The target is a plasmid stabilization protein from Bdellovibrionales. Its binding site spreads across several strands, the neighboring helices and both ends of the chain, mixing charged side chains with hydrophobic ones.

Target sequence: MALYEIEEADQFLKDVEEAAVWILITNLEQSESLANKKVNDLKTDLDSLRERLRSYPESGEAGEVPGLRRFPIYEGRYSAKWIVIHSARLVTLVALSDSKYPRQLRQFHIDDDE

The binder is an antibody Fv, with a heavy chain (HC) and a light chain (LC), each numbered sequentially rather than by an antibody scheme.

Starting design: VH: QVQLTESGPGLVAPSQSLSITCTVSGFSLTDYAVHWVRQPPGKGLEWLVVIRLDGDTDYNSALKSRLSISKDNSKSQVFLKMNSLQTDDTAMYYCARGVSMDYWGQGTTLTVSS VL: DIELTQSPATLSVTPGDSVSLSCRASQSVNRLLHWYQQKSHESPRLLIKYASRLLSGIPSRFSGSGSGTDFTLSINSVETEDFGMYFCQQSESPPYTFGGGTKLEIK

Co-folded model of the target and the binder:
């Protein structure tokens, strides 16, 4: 069973940063330690997803456009989205969508940053 | 910080064997492939071999009979061996990370001379 | 083996000129084509991966395009720091070959 490299597109990294900031801000008034814990929960879920995708790149559900895969994380608040390039043994994480406020999607491929 | 560092013997006599080591930090060898690439003085780049995160390998067919690659994940080291050295094996030898080779070592010079 | 042919071999320009470097593959590499810059006595530096994805920290005057067999690296308004060698490389099928390079030099 081949293992896949995980790559993260710029939009995915931006989405993760935005999610982390949102989680931090919305919990900070209650307690700084709670806010940090909840940000770490997101990071842990992302780490678990990365590990699964190395062995099971085709796991999760079909996404909104051809070739896109998706999987809910952080108790369903976010949907992680990726594409698989089997010839390179590569998974590219392309977006982390807020399930409550989803972004309008375009056709995705390996170099889709905008 | 992602870093790769090559170390090798520098000067070797013809017909002898080369052993060079790529030591990596800032990432795990269980997450990324590592490639070896060489560059003769004043010439272009020649891909040699890859060892992937699961230990699978592919070799440049022109050199396959003389090359072997292995790694020790726990020591963060990748080992390249090349037998039956000739003067035209004189080159800079680089290791590089990942499908797109996004990080490179500084290289180690091999001179094959009698 | 997939052969990558880069043209021109040498490109002499004045700072401020815009240039395009060509890489042609002997068979389809889909979008698994990468561009590197190499200056004297340095390791190659990845500029663009997967045909068109600019790496973080690389100036926006660099761009890549193409798919299949024909690929282009473009530099809009060349700066003095851009002179050096440029290589393309494919990761579709082993051996993961490099092109022969294009030398970008000051006119």
């Amino acid at each position: 069973m081949a293992l896949y490299e995980i790559e993260e597109a710029d939009q995915f990294l931006k989405d993760v940063e935005e999610a982390a900031v949102w989680i931090l801000i919305t919990n900070l008034e209650q307690s700084e330690s709670l806010a940090n814990k909840k940000v770490n929960d997101l990071k842990t879920d992302l780490d678990s997803l990365r590990e699964r995708l190395r062995s099971y790149p085709e796991s999760g559900e079909a996404g909104e456009v051809p070739g896109l895969r998706r999987f809910p994380i952080y108790e369903g608040r976010y949907s992680a989205k990726w594409i698989v390039i089997h010839s390179a043994r590569l998974v590219t994480l392309v977006a982390l969508s807020d399930s409550k406020y989803p972004r309008q999607l375009r056709q995705f491929h390996i170099d889709d940053d905008e | 910080q992602v870093q790769l560092t090559e170390s090798g013997p520098g000067l070797v006599a013809p017909s002898q064997s080369l052993s060079i080591t790529c030591t990596v930090s800032g990432f795990s060898l269980t997450d990324y492939a590592v490639h070896w690439v060489r560059q003769p003085p004043g010439k272009g780049l020649e891909w040699l071999v890859v060892i992937r995160l699961d230990g699978d390998t592919d070799y440049n067919s022109a050199l396959k009979s003389r090359l072997s690659i292995s790694k020790d994940n726990s020591k963060s080291q990748v080992f390249l061996k090349m037998n039956s050295l000739q003067t035209d094996d004189t080159a800079m030898y680089y290791c590089a990370r990942g499908v797109s080779m996004d990080y490179w070592g500084q290289g180690t010079t091999l001179t094959v001379s009698s | 083996d997939i052969e990558l042919t880069q043209s021109p071999a040498t490109l002499s320009v004045t700072p401020g000129d815009s240039v395009s470097l060509s890489c042609r593959a002997s068979q389809s590499v889909n979008r698994l084509l990468h561009w590197y810059q190499q200056k004297s006595h340095e390791s190659p530096r990845l500029l663009i991966k997967y045909a068109s994805r600019l790496l973080s920290g690389i100036p926006s005057r660099f761009s890549g395009s193409g798919s299949g067999t024909d690929f282009t690296l473009s530099i809009n308004s060349v700066e003095t720091e851009d002179f050096g060698m440029y290589f393309c490389q494919q990761s579709e099928s082993p051996p993961y070959t490099f092109g022969g390079g294009t030398k970008l030099e000051i006119k």

All structures and outcomes here are computed, and none has been checked by experiment. Each round makes substitutions in the parent, the best design so far, and is compared with it.

Round 1 combines HC G98->A with LC L32->E, S52->R and L54->K. HC G98 grazes target E5, while LC L32 rests against target I85 and A88, S52 hydrogen-bonds to target D111, and L54 brushes target D10. Computed binding goes down, and the variant cannot be placed reliably. Putting a charge against a hydrophobic patch makes L32->E a plausible cause, though it is not tested alone.

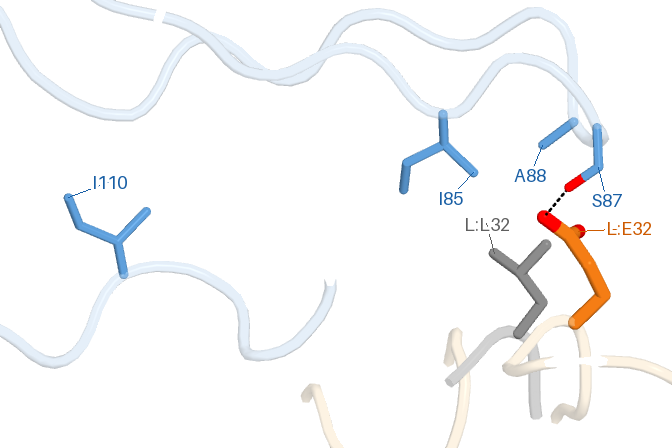
LC L32->E near target I85, S87, A88 and I110, with the old side chain gray, the new one orange and target residues blue. Throughout, dashed lines are the polar contacts of just the one model drawn; the text counts only contacts that most of the models share.

Round 2 makes HC D31->H in CDR-H1. The aspartate forms a salt bridge with target R54 but also sits near the negatively charged target E51. The substitution is predicted to boost binding greatly, and this variant becomes the parent. Histidine lies against R54 and hydrogen-bonds to both residues. Relieving the repulsion from E51 probably outweighs losing the salt bridge.

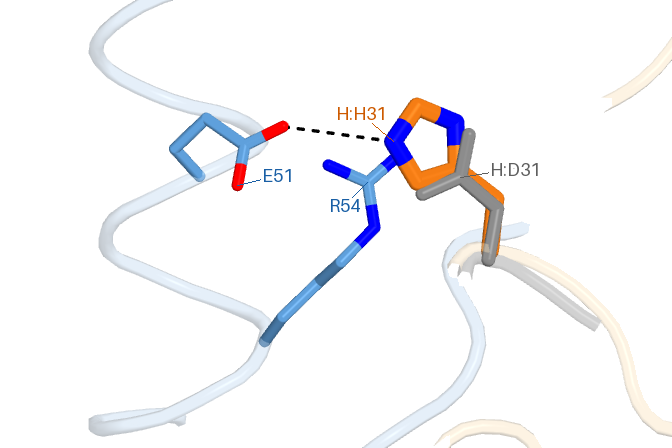
HC D31->H beside target E51 and R54.

Round 3 pairs HC H31->R with HC D54->N. H31 links target E51 and R54, and D54 lies against target L3, hydrogen-bonding to its backbone. The pair is predicted to be very damaging, and no dependable complex emerges. Arginine might be repelled by target R54, but the asparagine could also contribute.

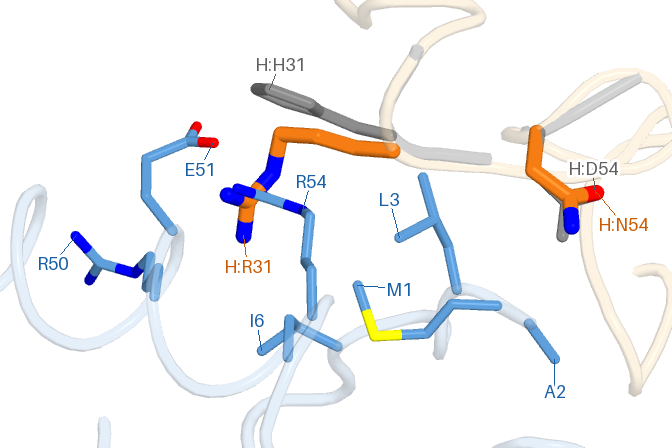
HC H31->R and D54->N, laid onto the parent's pose, with target L3, E51 and R54.

Round 4 tries LC S52->T, at a CDR-L2 serine that hydrogen-bonds to target D111. Computed binding is essentially unchanged, so the parent stays. Threonine makes no lasting contact, which suggests that this bond to the target's tail is worth little.

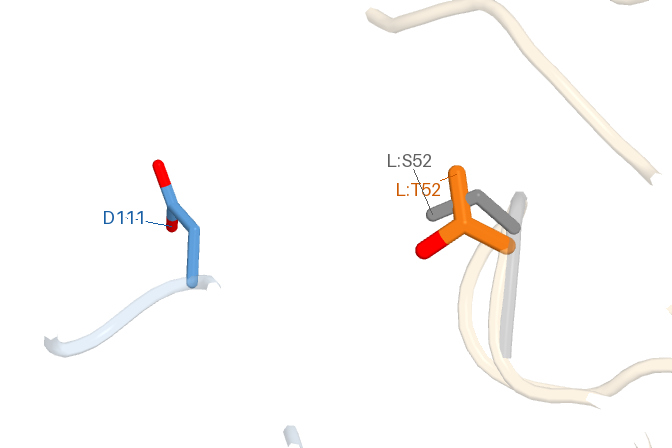
LC S52->T next to target D111.

Round 5 brings together HC T30->L, D54->G and G98->L with LC Y50->S. HC T30 and G98 lightly touch target R54 and E5, respectively, and HC D54 holds target L3. LC Y50 hydrogen-bonds to target E7 and lies against both it and target L90.

Computed binding goes down sharply. HC L98 now presses on E5, G54 hardly reaches L3, and neither HC L30 nor LC S50 keeps a contact. Elsewhere, HC Y32 loses its packing against E5, HC V99 its backbone hydrogen bond to E5, and HC H31 its bond to target E51. The leucine at 98 may crowd the interface, although the four effects cannot be separated.

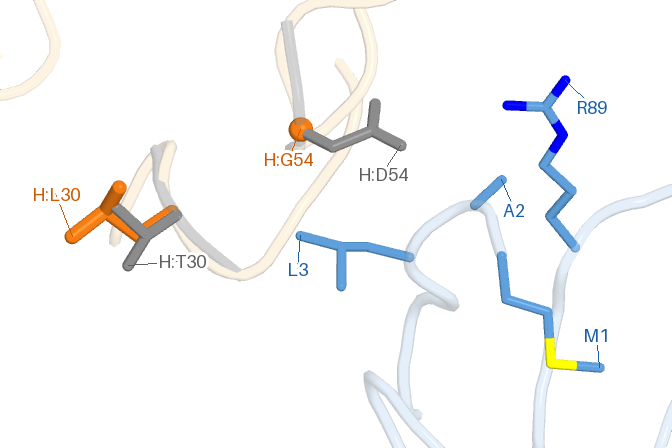
HC D54->G and T30->L, with target M1, A2, L3 and R89.

In round 6, HC R52->I accompanies LC Y50->N. The arginine lies against target R89 despite their shared charge, and the tyrosine contacts target E7 and L90. This is predicted to diminish binding severely, leaving the binding mode uncertain. Both replacements are shorter, so lost packing may cancel any relief from repulsion.

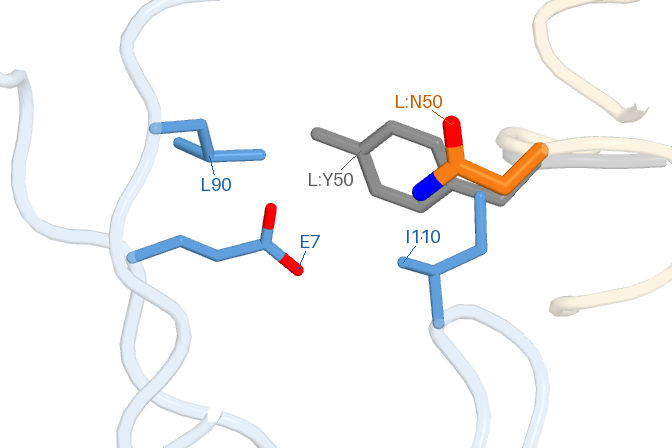
LC Y50->N, laid onto the parent's pose, with target E7, L90 and I110.

Round 7 tests HC G98->P, at the CDR-H3 glycine that skims target E5. The substitution is predicted to be highly damaging. Proline still skims E5, but the backbone hydrogen bond from HC V99 to E5 disappears, as do the contact of LC L32 with target A88 and the salt bridge from LC R53 to target E7. Its rigid ring probably reshapes the loop and shifts the whole fit.

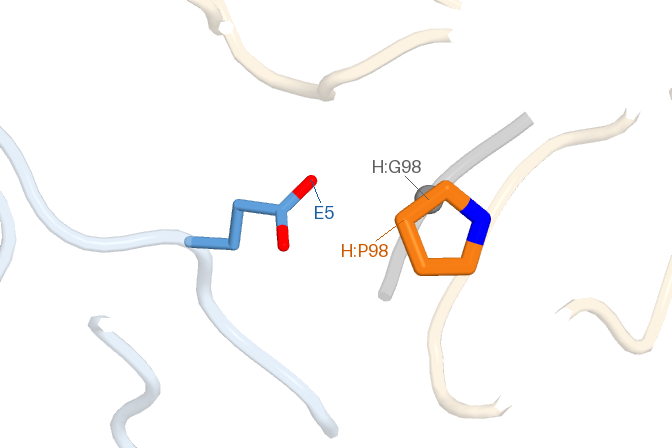
HC G98->P beside target E5.

Round 8 makes HC H31->D, Y32->K and G98->A, plus LC S52->T. In the parent, H31 bonds to target E51 and R54, Y32 leans on target E5, G98 grazes it, and S52 bonds to target D111. Computed binding goes down steeply.

HC D31 recovers its salt bridge with R54 but has no bond to E51. HC K32 keeps the E5 contact and adds a hydrogen bond to the backbone of target I6, while A98 and T52 behave like their predecessors. LC R31 stops packing against D111. Undoing round 2 is the likeliest cause, since that position has a large effect on its own.

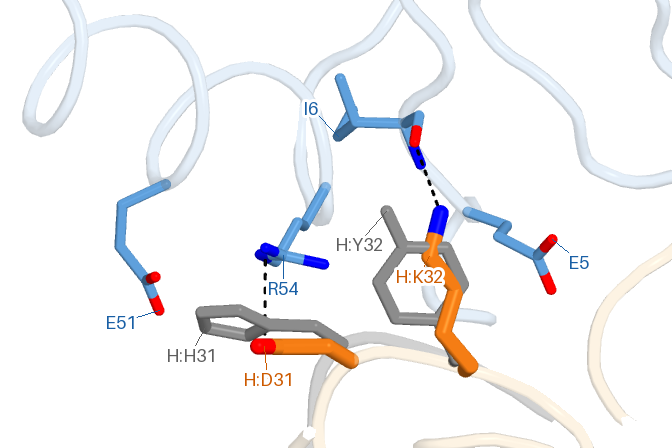
HC H31->D and Y32->K, with target E5, I6, E51 and R54.

Round 9 couples HC Y32->F with HC R52->I, changing residues that rest on target E5 and R89, respectively. The pair is predicted to diminish binding strongly, and the model finds no trustworthy arrangement. R52->I is shared with round 6, which casts suspicion on it, though losing the tyrosine hydroxyl may also matter.

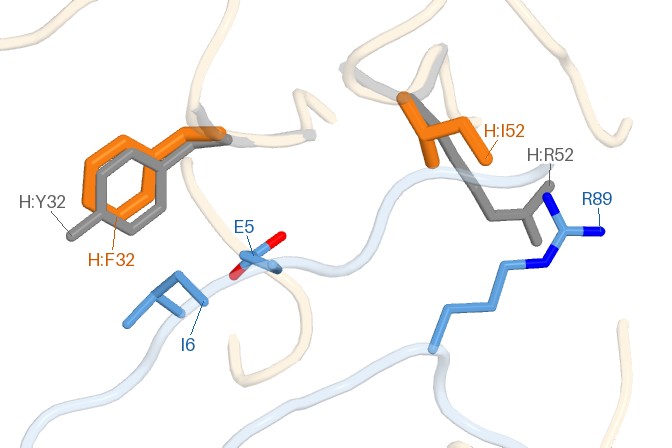
HC R52->I and Y32->F, laid onto the parent's pose, with target E5, I6 and R89.

Round 10 introduces HC R52->K and HC V99->T. R52 lies along target R89, and V99 makes a backbone hydrogen bond to target E5. Computed binding goes down. Threonine keeps that bond and adds another to E5, and HC D54 gains a salt bridge with R89. However, lysine retains the like charge without the packing, and LC R31, S52 and R53 lose contacts with target D111. The new polar bonds apparently do not cover these losses.

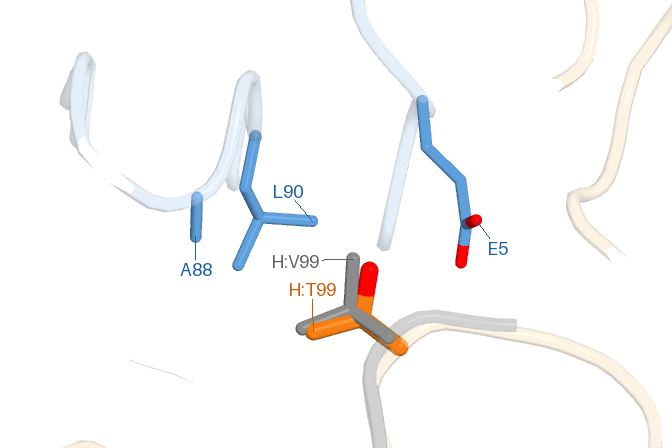
HC V99->T among target E5, A88 and L90.

Round 11 makes LC S52->D, replacing the serine that bonds to target D111. It is predicted to be tolerated, with no real gain, and the parent is kept. Aspartate finds no stable partner, and LC R53 no longer rests on D111. Again, this part of the tail seems to contribute little.

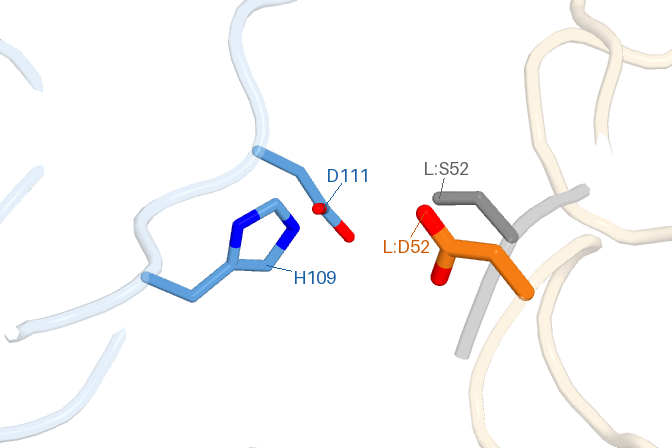
LC S52->D near target H109 and D111.

Round 12 tries HC G98->D, where the glycine just reaches target E5. Computed binding goes down a long way, and the complex cannot be modeled with confidence. A carboxylate in a tight space beside a glutamate would plausibly bring both crowding and repulsion.

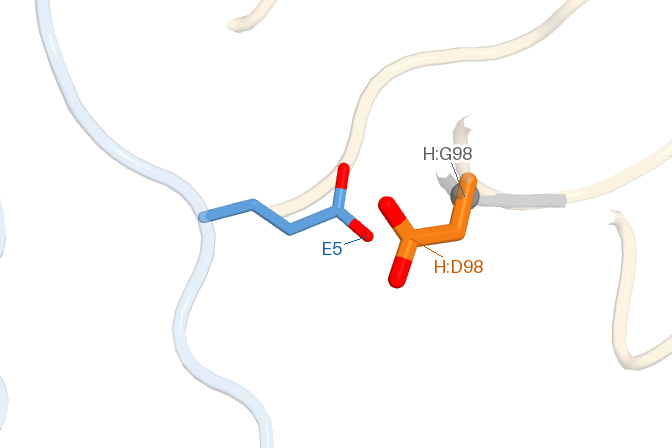
HC G98->D, laid onto the parent's pose, beside target E5.

Round 13 makes HC V99->R, at the valine whose backbone bonds to target E5. This is predicted to be severely damaging, with no reliable placement of the variant. Although the target has acidic residues nearby, arginine may simply be too long for the space.

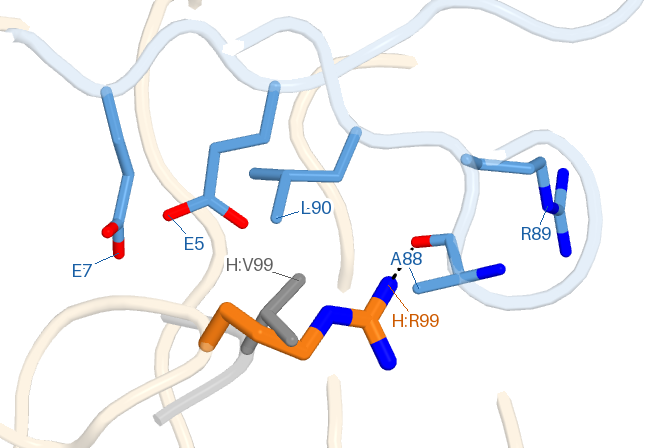
HC V99->R, with target E5, E7, A88, R89 and L90.

Round 14 combines LC Y50->M and LC L55->E. The tyrosine bonds to target E7 and lies against E7 and L90, while the leucine has no regular target contact. The pair is predicted to be advantageous and becomes the new parent.

Methionine only brushes L90 and the glutamate makes no steady contact, but HC V99 now settles against L90. A slimmer, flexible side chain at LC 50 may let CDR-H3 fit more closely. The contacts explain the gain only partly, and neither substitution can take sole credit.

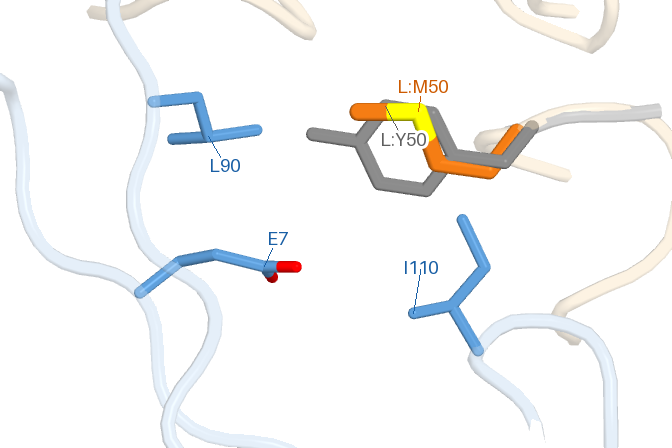
LC Y50->M near target E7, L90 and I110.

Round 15 joins HC R52->W with HC V99->R. R52 contacts target R89, and V99 both bonds to target E5 and rests on target L90. Computed binding goes down heavily, and the pose is unresolved. V99->R was predicted to be very damaging alone, so little can be learned about the tryptophan.

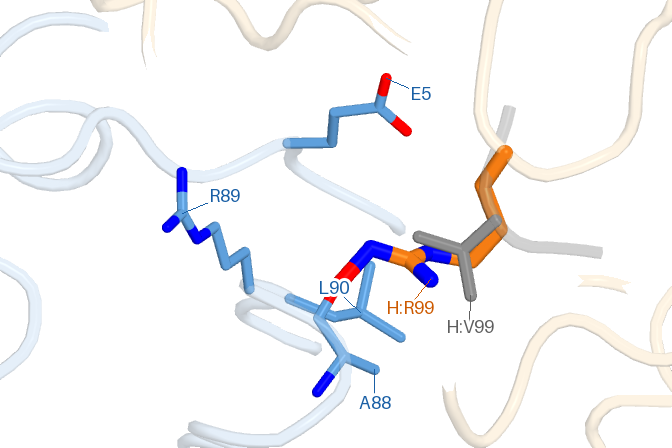
HC V99->R, with target E5, A88, R89 and L90.

Round 16 puts HC G98->R at the glycine bordering target E5. It is predicted to diminish binding greatly. Arginine forms a salt bridge with target E7, but HC Y32 loses its E5 contact, and HC V99 loses both its E5 bond and its L90 packing. The bulky side chain probably pushes its neighbors away from the target.

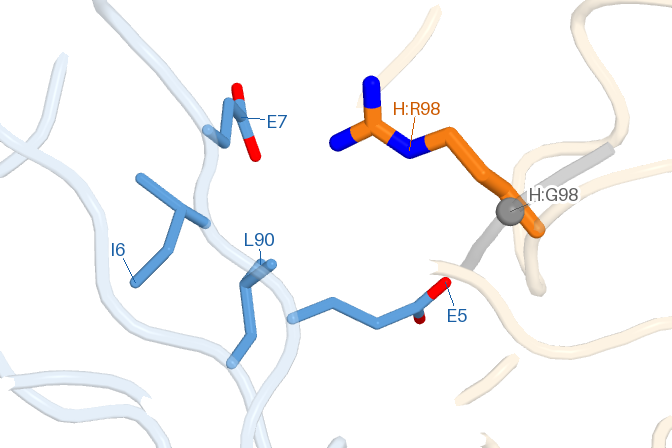
HC G98->R among target E5, I6, E7 and L90.

Round 17 tests LC S52->T in the current parent, where the serine only brushes target D113. Computed binding holds about level, and the parent stays. Threonine has no persistent contact, as suits a position at the rim of the interface.

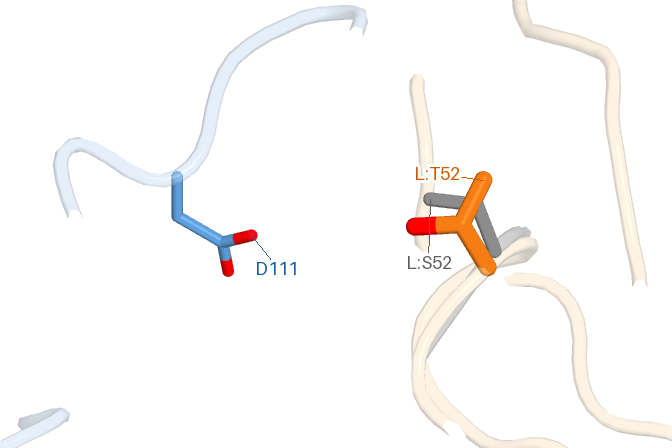
LC S52->T near target D111.

Round 18 makes HC Y32->K, A33->N and G98->A, along with LC S52->T. Y32 leans on target E5, A33 bonds to it through the backbone, G98 grazes it, and S52 brushes target D113. Computed binding goes up, and the variant replaces the parent.

HC K32 keeps the E5 packing and adds a hydrogen bond to the backbone of target I6. N33 preserves the backbone bond, A98 still grazes E5, and LC T52 stays clear of the target. The lysine's extra bond and positive charge beside an acidic strand may help, but its effect is not isolated. Three of these substitutions also appeared in round 8, so the loss of HC H31 may have masked a benefit there.

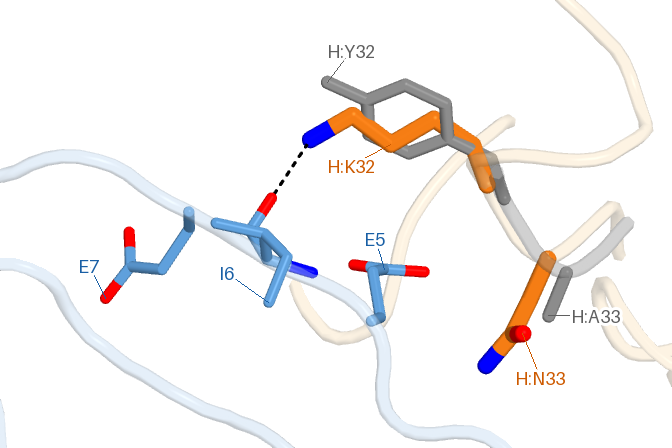
HC Y32->K and A33->N, with target E5, I6 and E7.

The round 18 design is the best overall, with a confidently modeled interface and predicted binding far above the start. It carries HC D31->H, Y32->K, A33->N and G98->A, and LC Y50->M, S52->T and L55->E.

Final design: VH: QVQLTESGPGLVAPSQSLSITCTVSGFSLTHKNVHWVRQPPGKGLEWLVVIRLDGDTDYNSALKSRLSISKDNSKSQVFLKMNSLQTDDTAMYYCARAVSMDYWGQGTTLTVSS VL: DIELTQSPATLSVTPGDSVSLSCRASQSVNRLLHWYQQKSHESPRLLIKMATRLESGIPSRFSGSGSGTDFTLSINSVETEDFGMYFCQQSESPPYTFGGGTKLEIK

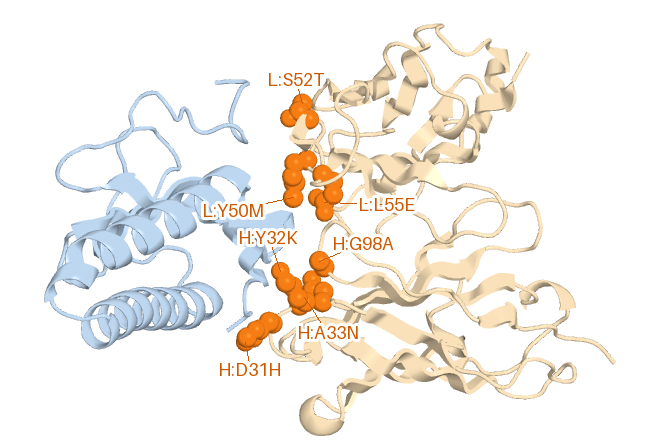
The final complex, with the target pale blue, the binder pale orange and the side chains that differ from the start as orange spheres.

The predictions favor a binder that grips the target's first strand closely. HC N33 and V99 make backbone hydrogen bonds to target E5, HC K32 bonds to the backbone of target I6, and HC L53 and D54 hold target L3. Beside target E51 and R54, the clearest preference is for histidine at HC 31 over aspartate, though only its bond to R54 remains in the final model.

Compact hydrophobic side chains suit the nonpolar patch, with HC V99 on target L90 and LC L32 on target I85 and A88. Methionine at LC 50 is favored together with glutamate at LC 55. Complementary charges surround this core: HC D56 meets target R89, LC K49 and R53 meet target E7, and LC R31 meets target D112 and D113. LC 52 accepts serine, threonine or aspartate.

The predictions argue against proline, bulk or charge at HC 98, where glycine or alanine fits, and against arginine at HC 99. They also favor keeping HC R52 despite its like-charged neighbor, although it was only ever changed alongside other residues. Above all, they disfavor gaining a salt bridge at the expense of the close fit around target E5.